Client: A tyrosine on a strand of large ribosomal subunit protein uL18 sits among the heavy-chain loops of this antibody Fv. What does the surface around it want from a binder?

Target: MGTKESTQRRAQRVRRQIRKVAGERPRLSVHRTSKNIYVQVIDDAKGHTIAAASTLEKDLKGSLKTGADTAAAAAIGKLIAERATKAGVKEVVFDRGPYIYHGRVKALAEAAREGGLSF

Starting design: VH: EVQLVQSGAEVKKPGSSVKVSCKASGGSSDDTAISWVRQAPGQGLEWMGAIIPHFGFTNYAQKFQGRVTITADESTSTAYMELSSLRSEDTAVYYCARSKHPMSPFDYWGQGTLVTVSS VL: NFMLTQPHSVSESPGKTVTISCTRSSGSFKKRYVQWYQQRPGSAPTTVIYEDNKRPSGVPDRFSGSIDSSSNSASLTISGLKTEDEADYYCQSDDTAGMAKVFGGGTKLTVL

The two are predicted to dock like this:
Amino acid sequence: MGTKESTQRRAQRVRRQIRKVAGERPRLSVHRTSKNIYVQVIDDAKGHTIAAASTLEKDLKGSLKTGADTAAAAAIGKLIAERATKAGVKEVVFDRGPYIYHGRVKALAEAAREGGLSF
Amino acid sequence: EVQLVQSGAEVKKPGSSVKVSCKASGGSSDDTAISWVRQAPGQGLEWMGAIIPHFGFTNYAQKFQGRVTITADESTSTAYMELSSLRSEDTAVYYCARSKHPMSPFDYWGQGTLVTVSS
Amino acid sequence: NFMLTQPHSVSESPGKTVTISCTRSSGSFKKRYVQWYQQRPGSAPTTVIYEDNKRPSGVPDRFSGSIDSSSNSASLTISGLKTEDEADYYCQSDDTAGMAKVFGGGTKLTVL
């Protein structure tokens, strides 16, 4: 009969296996704060960021009403897709972080797909 | 009244690692970023990377990719910078610096930590 | 992936005006802010100009900043020069992605 610790070790091992397979594709990582949205496309195998975008960019300040709504999220999704595809990345693993796939996260993801990223 | 207090000076051998701490006091937000900036003797400022402690969101200068790791412990309000595979040219004063968000100026700086790499 | 180029040193007499340039090699100051830092010997840097031309509280209005988009350059201007202005000055900007930061090589200002 397995213990709770044994089940936890198995779950962690399974998650590591999943991450190893996903780590061969770049990871689209989303971070949001109360005021802003940040994204990166990360090559975990090589340990570097291939592309990034945020609502803090100077040229976006004039075109966005806020850094915290679905319109801002869509703008960032489009921008990260544009930058990632210029860097030769088409397929990514979407890492929504601790967020539910809803609202801003969904808007970002849909805009990134529309901009040419597959996930 | 933000204050950043860094750990003390270190002497290291080539090939080893160093981990410098930066304890922040005073208010912060979910956008607050901690950067690490170094300055070799008689040289200019060099940005190494940053973290948004609330999310653990990191970004690193390309030069240090693979050698630098920046972490934060929100429970102690402390950020850390670890630099591995040290060489003599890594001898420098290492500063932590706070910004209100990743694209704002550094409004507070730590006192600096001298790291000397010698055989 | 880009560089910020500053003159190595500048000098000027008290009461006069000095301008320190900062030229960006790629990407555009239209899309990325410049910050300016002052560093006195033995001290950590302090901000004197942010977001191209804004002054933090406590920085005298004789410090001003500007950008020239056509030459892709930024300038720090210090009028009414005082001996306490003698320091190293660094420009700083962000790469195209807006996450990595780059400092200029620094300019030593001597007040004669």
């Amino acid at each position: 009969m397995g213990t709770k610790e044994s089940t936890q070790r198995r779950a962690q091992r399974v998650r590591r296996q999943i991450r190893k397979v996903a780590g061969e594709r770049p990871r689209l990582s989303v971070h949001r704060t109360s005021k802003n949205i940040y994204v990166q496309v990360i090559d975990d195998a090589k340990g570097h960021t291939i592309a990034a975008a945020s609502t803090l960019e100077k040229d976006l300040k004039g075109s966005l009403k806020t850094g915290a709504d679905t319109a801002a999220a869509a703008a960032i999704g489009k921008l990260i897709a544009e930058r990632a595809t210029k860097a030769g990345v088409k397929e990514v693993v979407f890492d929504r972080g601790p967020y539910i796939y809803h609202g801003r996260v969904k808007a970002l993801a849909e805009a990134a797909r529309e901009g040419g990223l597959s996930f | 009244e933000v204050q950043l207090v860094q750990s003390g000076a270190e002497v290291k051998k080539p090939g080893s690692s160093v981990k410098v701490s930066c304890k922040a006091s005073g208010g912060s937000s979910d956008d607050t970023a901690i950067s690490w900036v170094r300055q070799a003797p008689g040289q200019g400022l060099e940005w190494m990377g940053a973290i948004i402690p609330h999310f653990g969101f990191t970004n690193y200068a390309q030069k240090f990719q693979g050698r630098v790791t920046i972490t934060a412990d929100e429970s102690t309000s402390t950020a850390y910078m670890e630099l591995s595979s040290l060489r003599s040219e890594d001898t420098a004063v290492y500063y932590c610096a706070r910004s209100k968000h990743p694209m704002s100026p550094f409004d507070y700086w730590g006192q600096g930590t001298l790291v000397t790499v010698s055989s | 992936n880009f560089m910020l180029t500053q003159p190595h040193s500048v000098s000027e007499s008290p009461g006069k005006t000095v301008t320190i340039s900062c030229t960006r090699s790629s990407g555009s100051f239209k899309k990325r802010y410049v910050q300016w830092y002052q560093q006195r010997p033995g001290s950590a840097p302090t901000t004197v100009i942010y977001e191209d031309n804004k002054r933090p509280s406590g920085v005298p209005d004789r410090f001003s900043g500007s950008i020239d988009s056509s030459s892709n350059s930024a300038s720090l201007t210090i009028s009414g020069l005082k001996t306490e202005d003698e320091a190293d000055y660094y420009c700083q900007s962000d790469d195209t992605a807006g996450m990595a930061k780059v400092f200029g090589g620094g300019t030593k200002l001597t007040v004669l």

Consultant: The structures and the changes in binding are all computed, with no measurement to confirm them. Numbering runs sequentially along each chain, not by an antibody scheme. Binder residues are marked heavy-chain or light-chain; the rest are the target's.

Client: The first step pairs light-chain Lys30Gly and Thr96Asp. The old residues only graze target Lys58 and Arg83, respectively. What happens?

Consultant: Predicted binding is about unchanged, so the start stays. Light-chain Gly30 and Asp96 also hardly reach the target, which probably explains why.

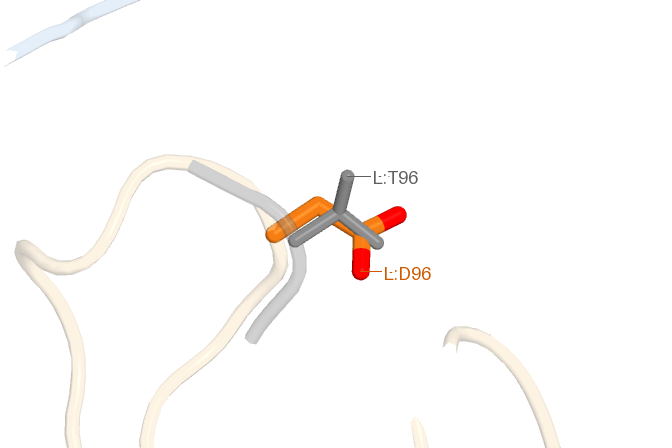
Light-chain Thr96Asp, old side chain gray and new orange; target residues, blue in close-ups, are too distant to appear here. Only one of the repeated predictions is pictured each time, with dashes for its possible hydrogen bonds; the description keeps to bonds found in a majority of the models.

Client: What about heavy-chain Phe55Ile and Phe57Val, in CDR-H2? The first ring rests on target Thr33, the second on His31, Tyr38 and Gln40.

Consultant: That is a predicted gain, and both mutations carry forward. Heavy-chain Ile55 fits against target His31, Thr33 and the central tyrosine, Tyr38, while heavy-chain Val57 keeps only His31. Aliphatic side chains may settle here more easily than paired rings, though neither mutation can be credited alone.

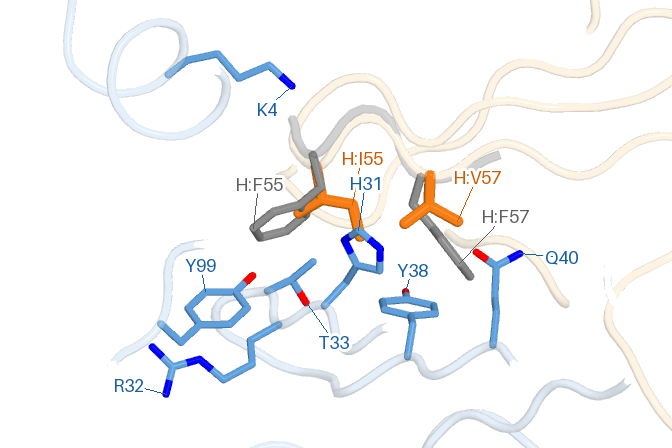
Heavy-chain Phe55Ile and Phe57Val, with target His31, Thr33, Tyr38 and Gln40.

Client: Next, heavy-chain Ile55Asn replaces that isoleucine, and light-chain Arg32Thr replaces an arginine salt-bridged to target Glu57 but near Arg83.

Consultant: Little change is expected, and neither is kept. Heavy-chain Asn55 loses the packing, but backbone hydrogen bonds appear from light-chain Thr32 to target Lys58 and from heavy-chain Pro53 to Gln8. Gains and losses may cancel.

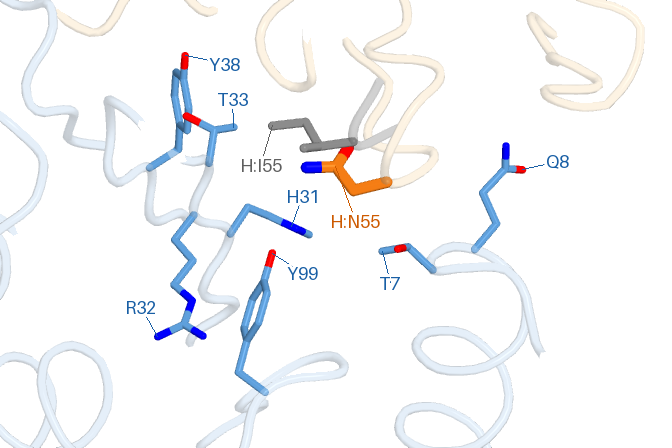
Heavy-chain Ile55Asn, with target Thr7, Gln8 and His31.

Client: And heavy-chain Asp30Lys with light-chain Ala97Phe? The aspartate touches target Thr33 and hydrogen-bonds to Ser34; the alanine skims Ala51, Ala52 and Arg83.

Consultant: The pair is predicted to impair binding and is dropped. The binder shifts, heavy-chain Lys30 makes little contact, and heavy-chain Asp31 loses its hydrogen bonds to target Thr33 and Asn36. Light-chain Phe97 leans on Arg83. Disruption of the polar network is a plausible cause.

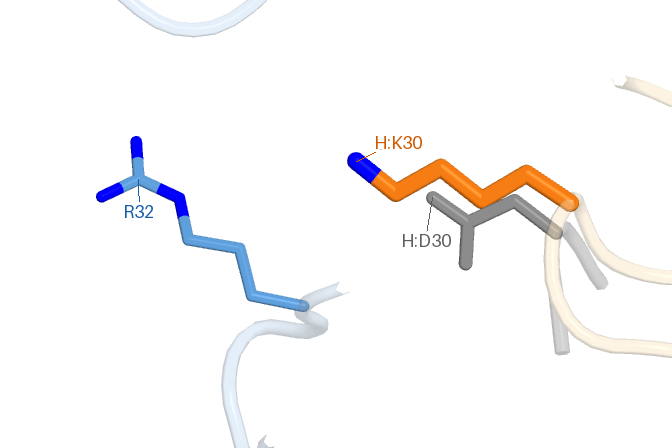
Heavy-chain Asp30Lys near target Arg32, with the old binder overlaid on the new pose.

Client: Suppose that alanine changes through light-chain Ala97Glu, alongside heavy-chain His54Asp, where the histidine just reaches target Lys4.

Consultant: A predicted loss, so both are discarded. Heavy-chain Asp54 forms a salt bridge with Lys4, and light-chain Glu97 bonds backbone to backbone with Ala52. Heavy-chain Asp31 loses packing on Asn36, but the contacts do not really explain the result.

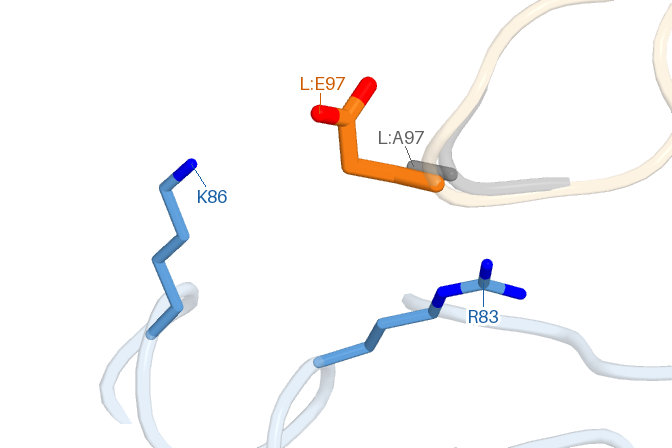
Light-chain Ala97Glu, with target Arg83 and Lys86.

Client: How do heavy-chain Ile52Glu and light-chain Arg32Trp fare? The isoleucine lies against target Tyr38, and the arginine pairs with Glu57.

Consultant: They are expected to hurt and are left out. Heavy-chain Glu52 keeps Tyr38 and hydrogen-bonds to Gln40, while light-chain Trp32 lies on Glu57. However, the binder moves and heavy-chain Asp30 lets go of Thr33 and Ser34, which may outweigh the additions.

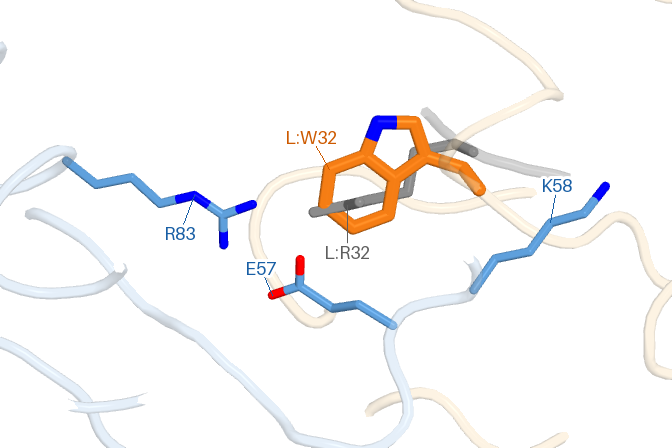
Light-chain Arg32Trp, with target Glu57, Lys58 and Arg83.

Client: Now take heavy-chain Met103Phe and light-chain Lys31Asp. The methionine, in CDR-H3, contacts target Leu56 and Glu57; the lysine brushes Lys58 and Asp59.

Consultant: This step is predicted to improve binding and becomes the best design so far. Heavy-chain Phe103 has the same partners, perhaps covering them better with its rigid ring. Light-chain Asp31 sits near the like-charged Asp59, so the ring seems the likelier contributor, though it is not tested alone.

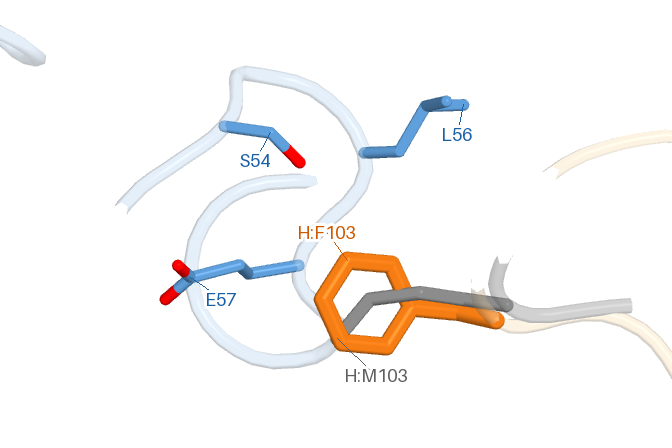
Heavy-chain Met103Phe, with target Ser54, Leu56 and Glu57.

Client: What of heavy-chain Val57Met with light-chain Arg32Ser? The valine touches target His31, and the arginine still bridges to Glu57 near Arg83.

Consultant: They are expected to help, and both are kept. Heavy-chain Met57 spans His31, Tyr38 and Gln40, plausibly because it is long and flexible. Light-chain Ser32 gives up the salt bridge but also removes a positive charge near Arg83. Either mutation could contribute.

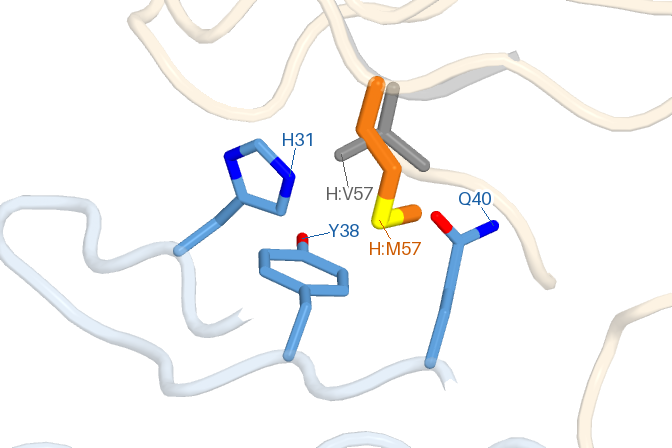
Heavy-chain Val57Met, with target His31, Tyr38 and Gln40.

Client: Heavy-chain Ile55Phe and Met57Phe restore the starting rings. The current residues share target His31 and Tyr38, with the first also on Thr33 and the second on Gln40.

Consultant: The result is a predicted loss, so the best design so far stands. Heavy-chain Phe57 keeps the methionine's partners, but heavy-chain Phe55 lacks the Tyr38 contact and the isoleucine's backbone hydrogen bond to His31. Again, paired rings seem to fit less well.

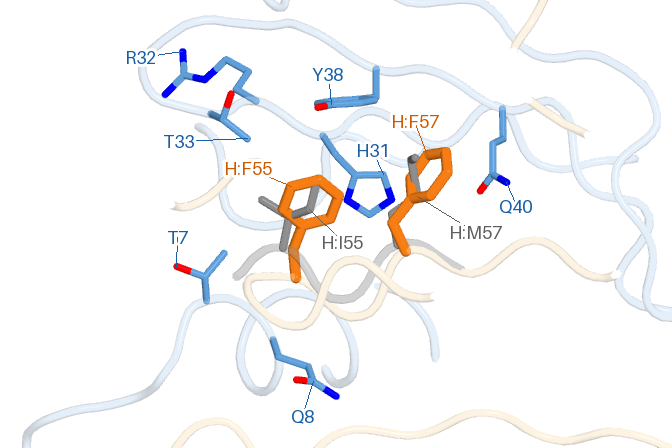
Heavy-chain Ile55Phe and Met57Phe, with target His31, Thr33, Tyr38 and Gln40.

Client: And light-chain Asp31Gly with Ser32Asp? The aspartate is near target Asp59, and the serine scarcely meets Lys58.

Consultant: Predicted binding holds level, and neither is adopted. Both new residues only graze the target, suggesting that these side chains matter little.

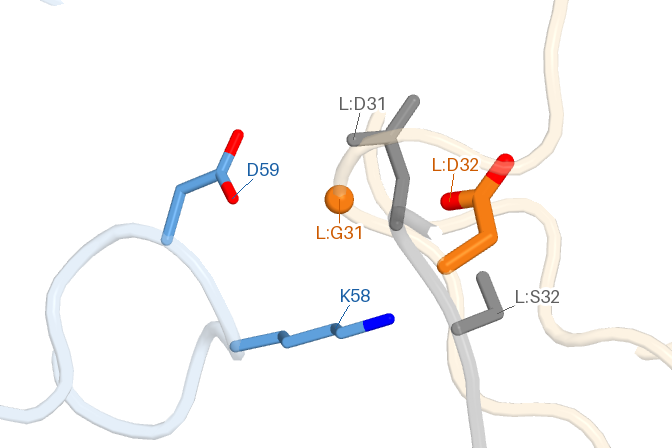
Light-chain Asp31Gly and Ser32Asp, with target Lys58 and Asp59.

Client: Light-chain Asp31Ser changes the same aspartate, while heavy-chain Pro102Ser replaces a proline resting on target Tyr38. What follows?

Consultant: The prediction is essentially a tie, so nothing carries forward. Light-chain Ser31 hydrogen-bonds to Asp59, while heavy-chain Ser102 largely loses Tyr38. One may offset the other.

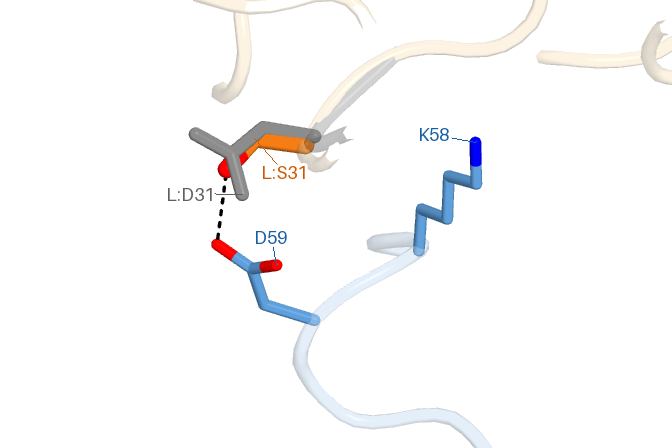
Light-chain Asp31Ser, with target Lys58 and Asp59.

Client: What if light-chain Lys30Gly and Ala97Phe come together? The lysine skims target Lys58, and the alanine now nestles against Ala52.

Consultant: They are predicted to impair binding and are set aside. Light-chain Phe97 contacts Arg83 instead, and light-chain Met99 loses Thr49 and Ala51. The backbone bond to Lys58 passes from light-chain Phe29 to Gly30. Since that glycine is tolerated in the first step, suspicion falls on the bulky ring.

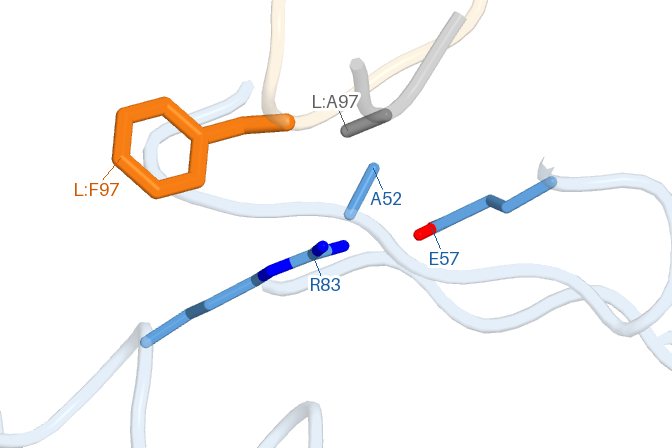
Light-chain Ala97Phe, with target Ala52, Glu57 and Arg83.

Client: Consider heavy-chain Asp30Tyr and light-chain Ser32Asp. The aspartate holds target Thr33 and Ser34; the serine is at the fringe of Lys58.

Consultant: That brings a large predicted loss, and neither stays. Heavy-chain Tyr30 still touches Thr33 but loses the hydrogen bonds to Ser34. Light-chain Asp32 remains peripheral and is tolerated in an earlier step, so those bonds are the likelier explanation.

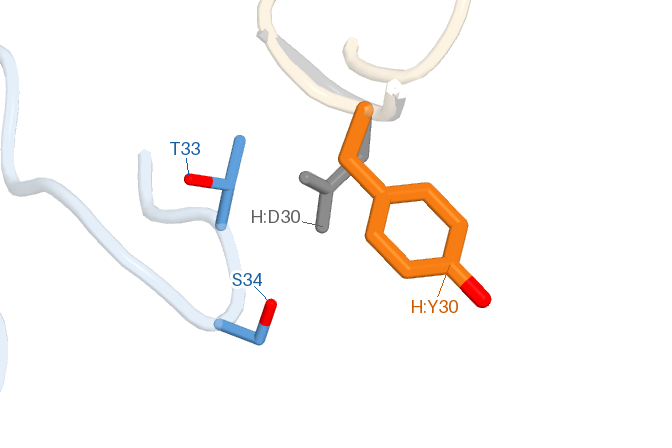
Heavy-chain Asp30Tyr, with target Thr33 and Ser34.

Client: How about light-chain Asp52Arg and Ala97Ile? The aspartate forms a salt bridge with target Lys58, and the alanine sits on Ala52.

Consultant: This pair is expected to hurt and is not kept. Light-chain Arg52 puts positive charge against Lys58, which also loses its bond to light-chain Phe29. Light-chain Ile97 meets Ala51 instead of Ala52. Repulsion, bulk or both could be responsible.

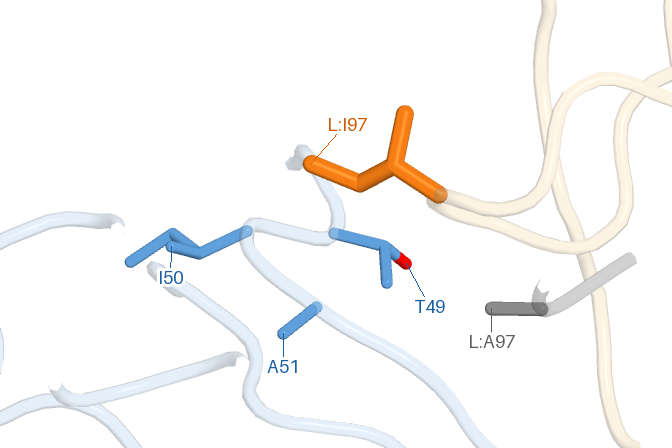
Light-chain Ala97Ile near target Thr49, Ile50 and Ala51, with the old binder overlaid on the new pose.

Client: Which design is best overall?

Consultant: The one carrying heavy-chain Phe55Ile, Phe57Met and Met103Phe with light-chain Lys31Asp and Arg32Ser. It shows a large predicted gain over the start, and its interface is modelled with confidence.

Final design: VH: EVQLVQSGAEVKKPGSSVKVSCKASGGSSDDTAISWVRQAPGQGLEWMGAIIPHIGMTNYAQKFQGRVTITADESTSTAYMELSSLRSEDTAVYYCARSKHPFSPFDYWGQGTLVTVSS VL: NFMLTQPHSVSESPGKTVTISCTRSSGSFKDSYVQWYQQRPGSAPTTVIYEDNKRPSGVPDRFSGSIDSSSNSASLTISGLKTEDEADYYCQSDDTAGMAKVFGGGTKLTVL

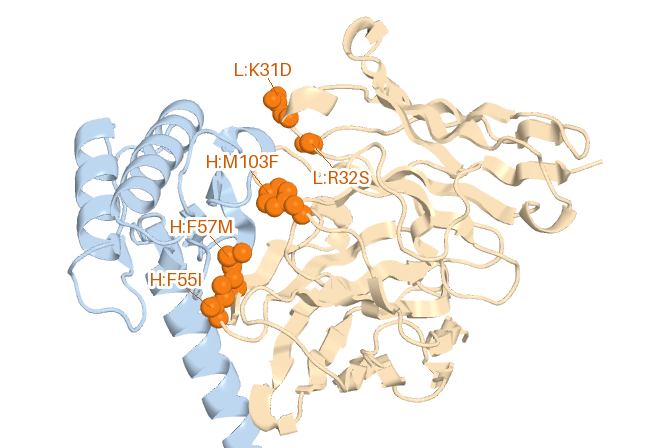
The final complex, target pale blue and binder pale orange, with side chains that differ from the start as orange spheres.

Client: So what does this target want?

Consultant: The predictions favor nonpolar, aliphatic side chains around target His31 and Tyr38, supplied by heavy-chain Ile52, Ile55 and Met57, and probably a ring at heavy-chain 103 over Leu56. They favor short, acidic hydrogen-bond acceptors at heavy-chain 30 and 31 for the Thr33 to Asn36 loop, an acid at light-chain 52 facing Lys58, and a small residue at light-chain 97 beside Ala52. Light-chain 30 to 32 appear more tolerant.

They argue against paired phenylalanines at heavy-chain 55 and 57, replacing heavy-chain Asp30, positive charge at light-chain 52, and enlarging light-chain Ala97. Because the mutations come in pairs, each single-position preference remains an inference.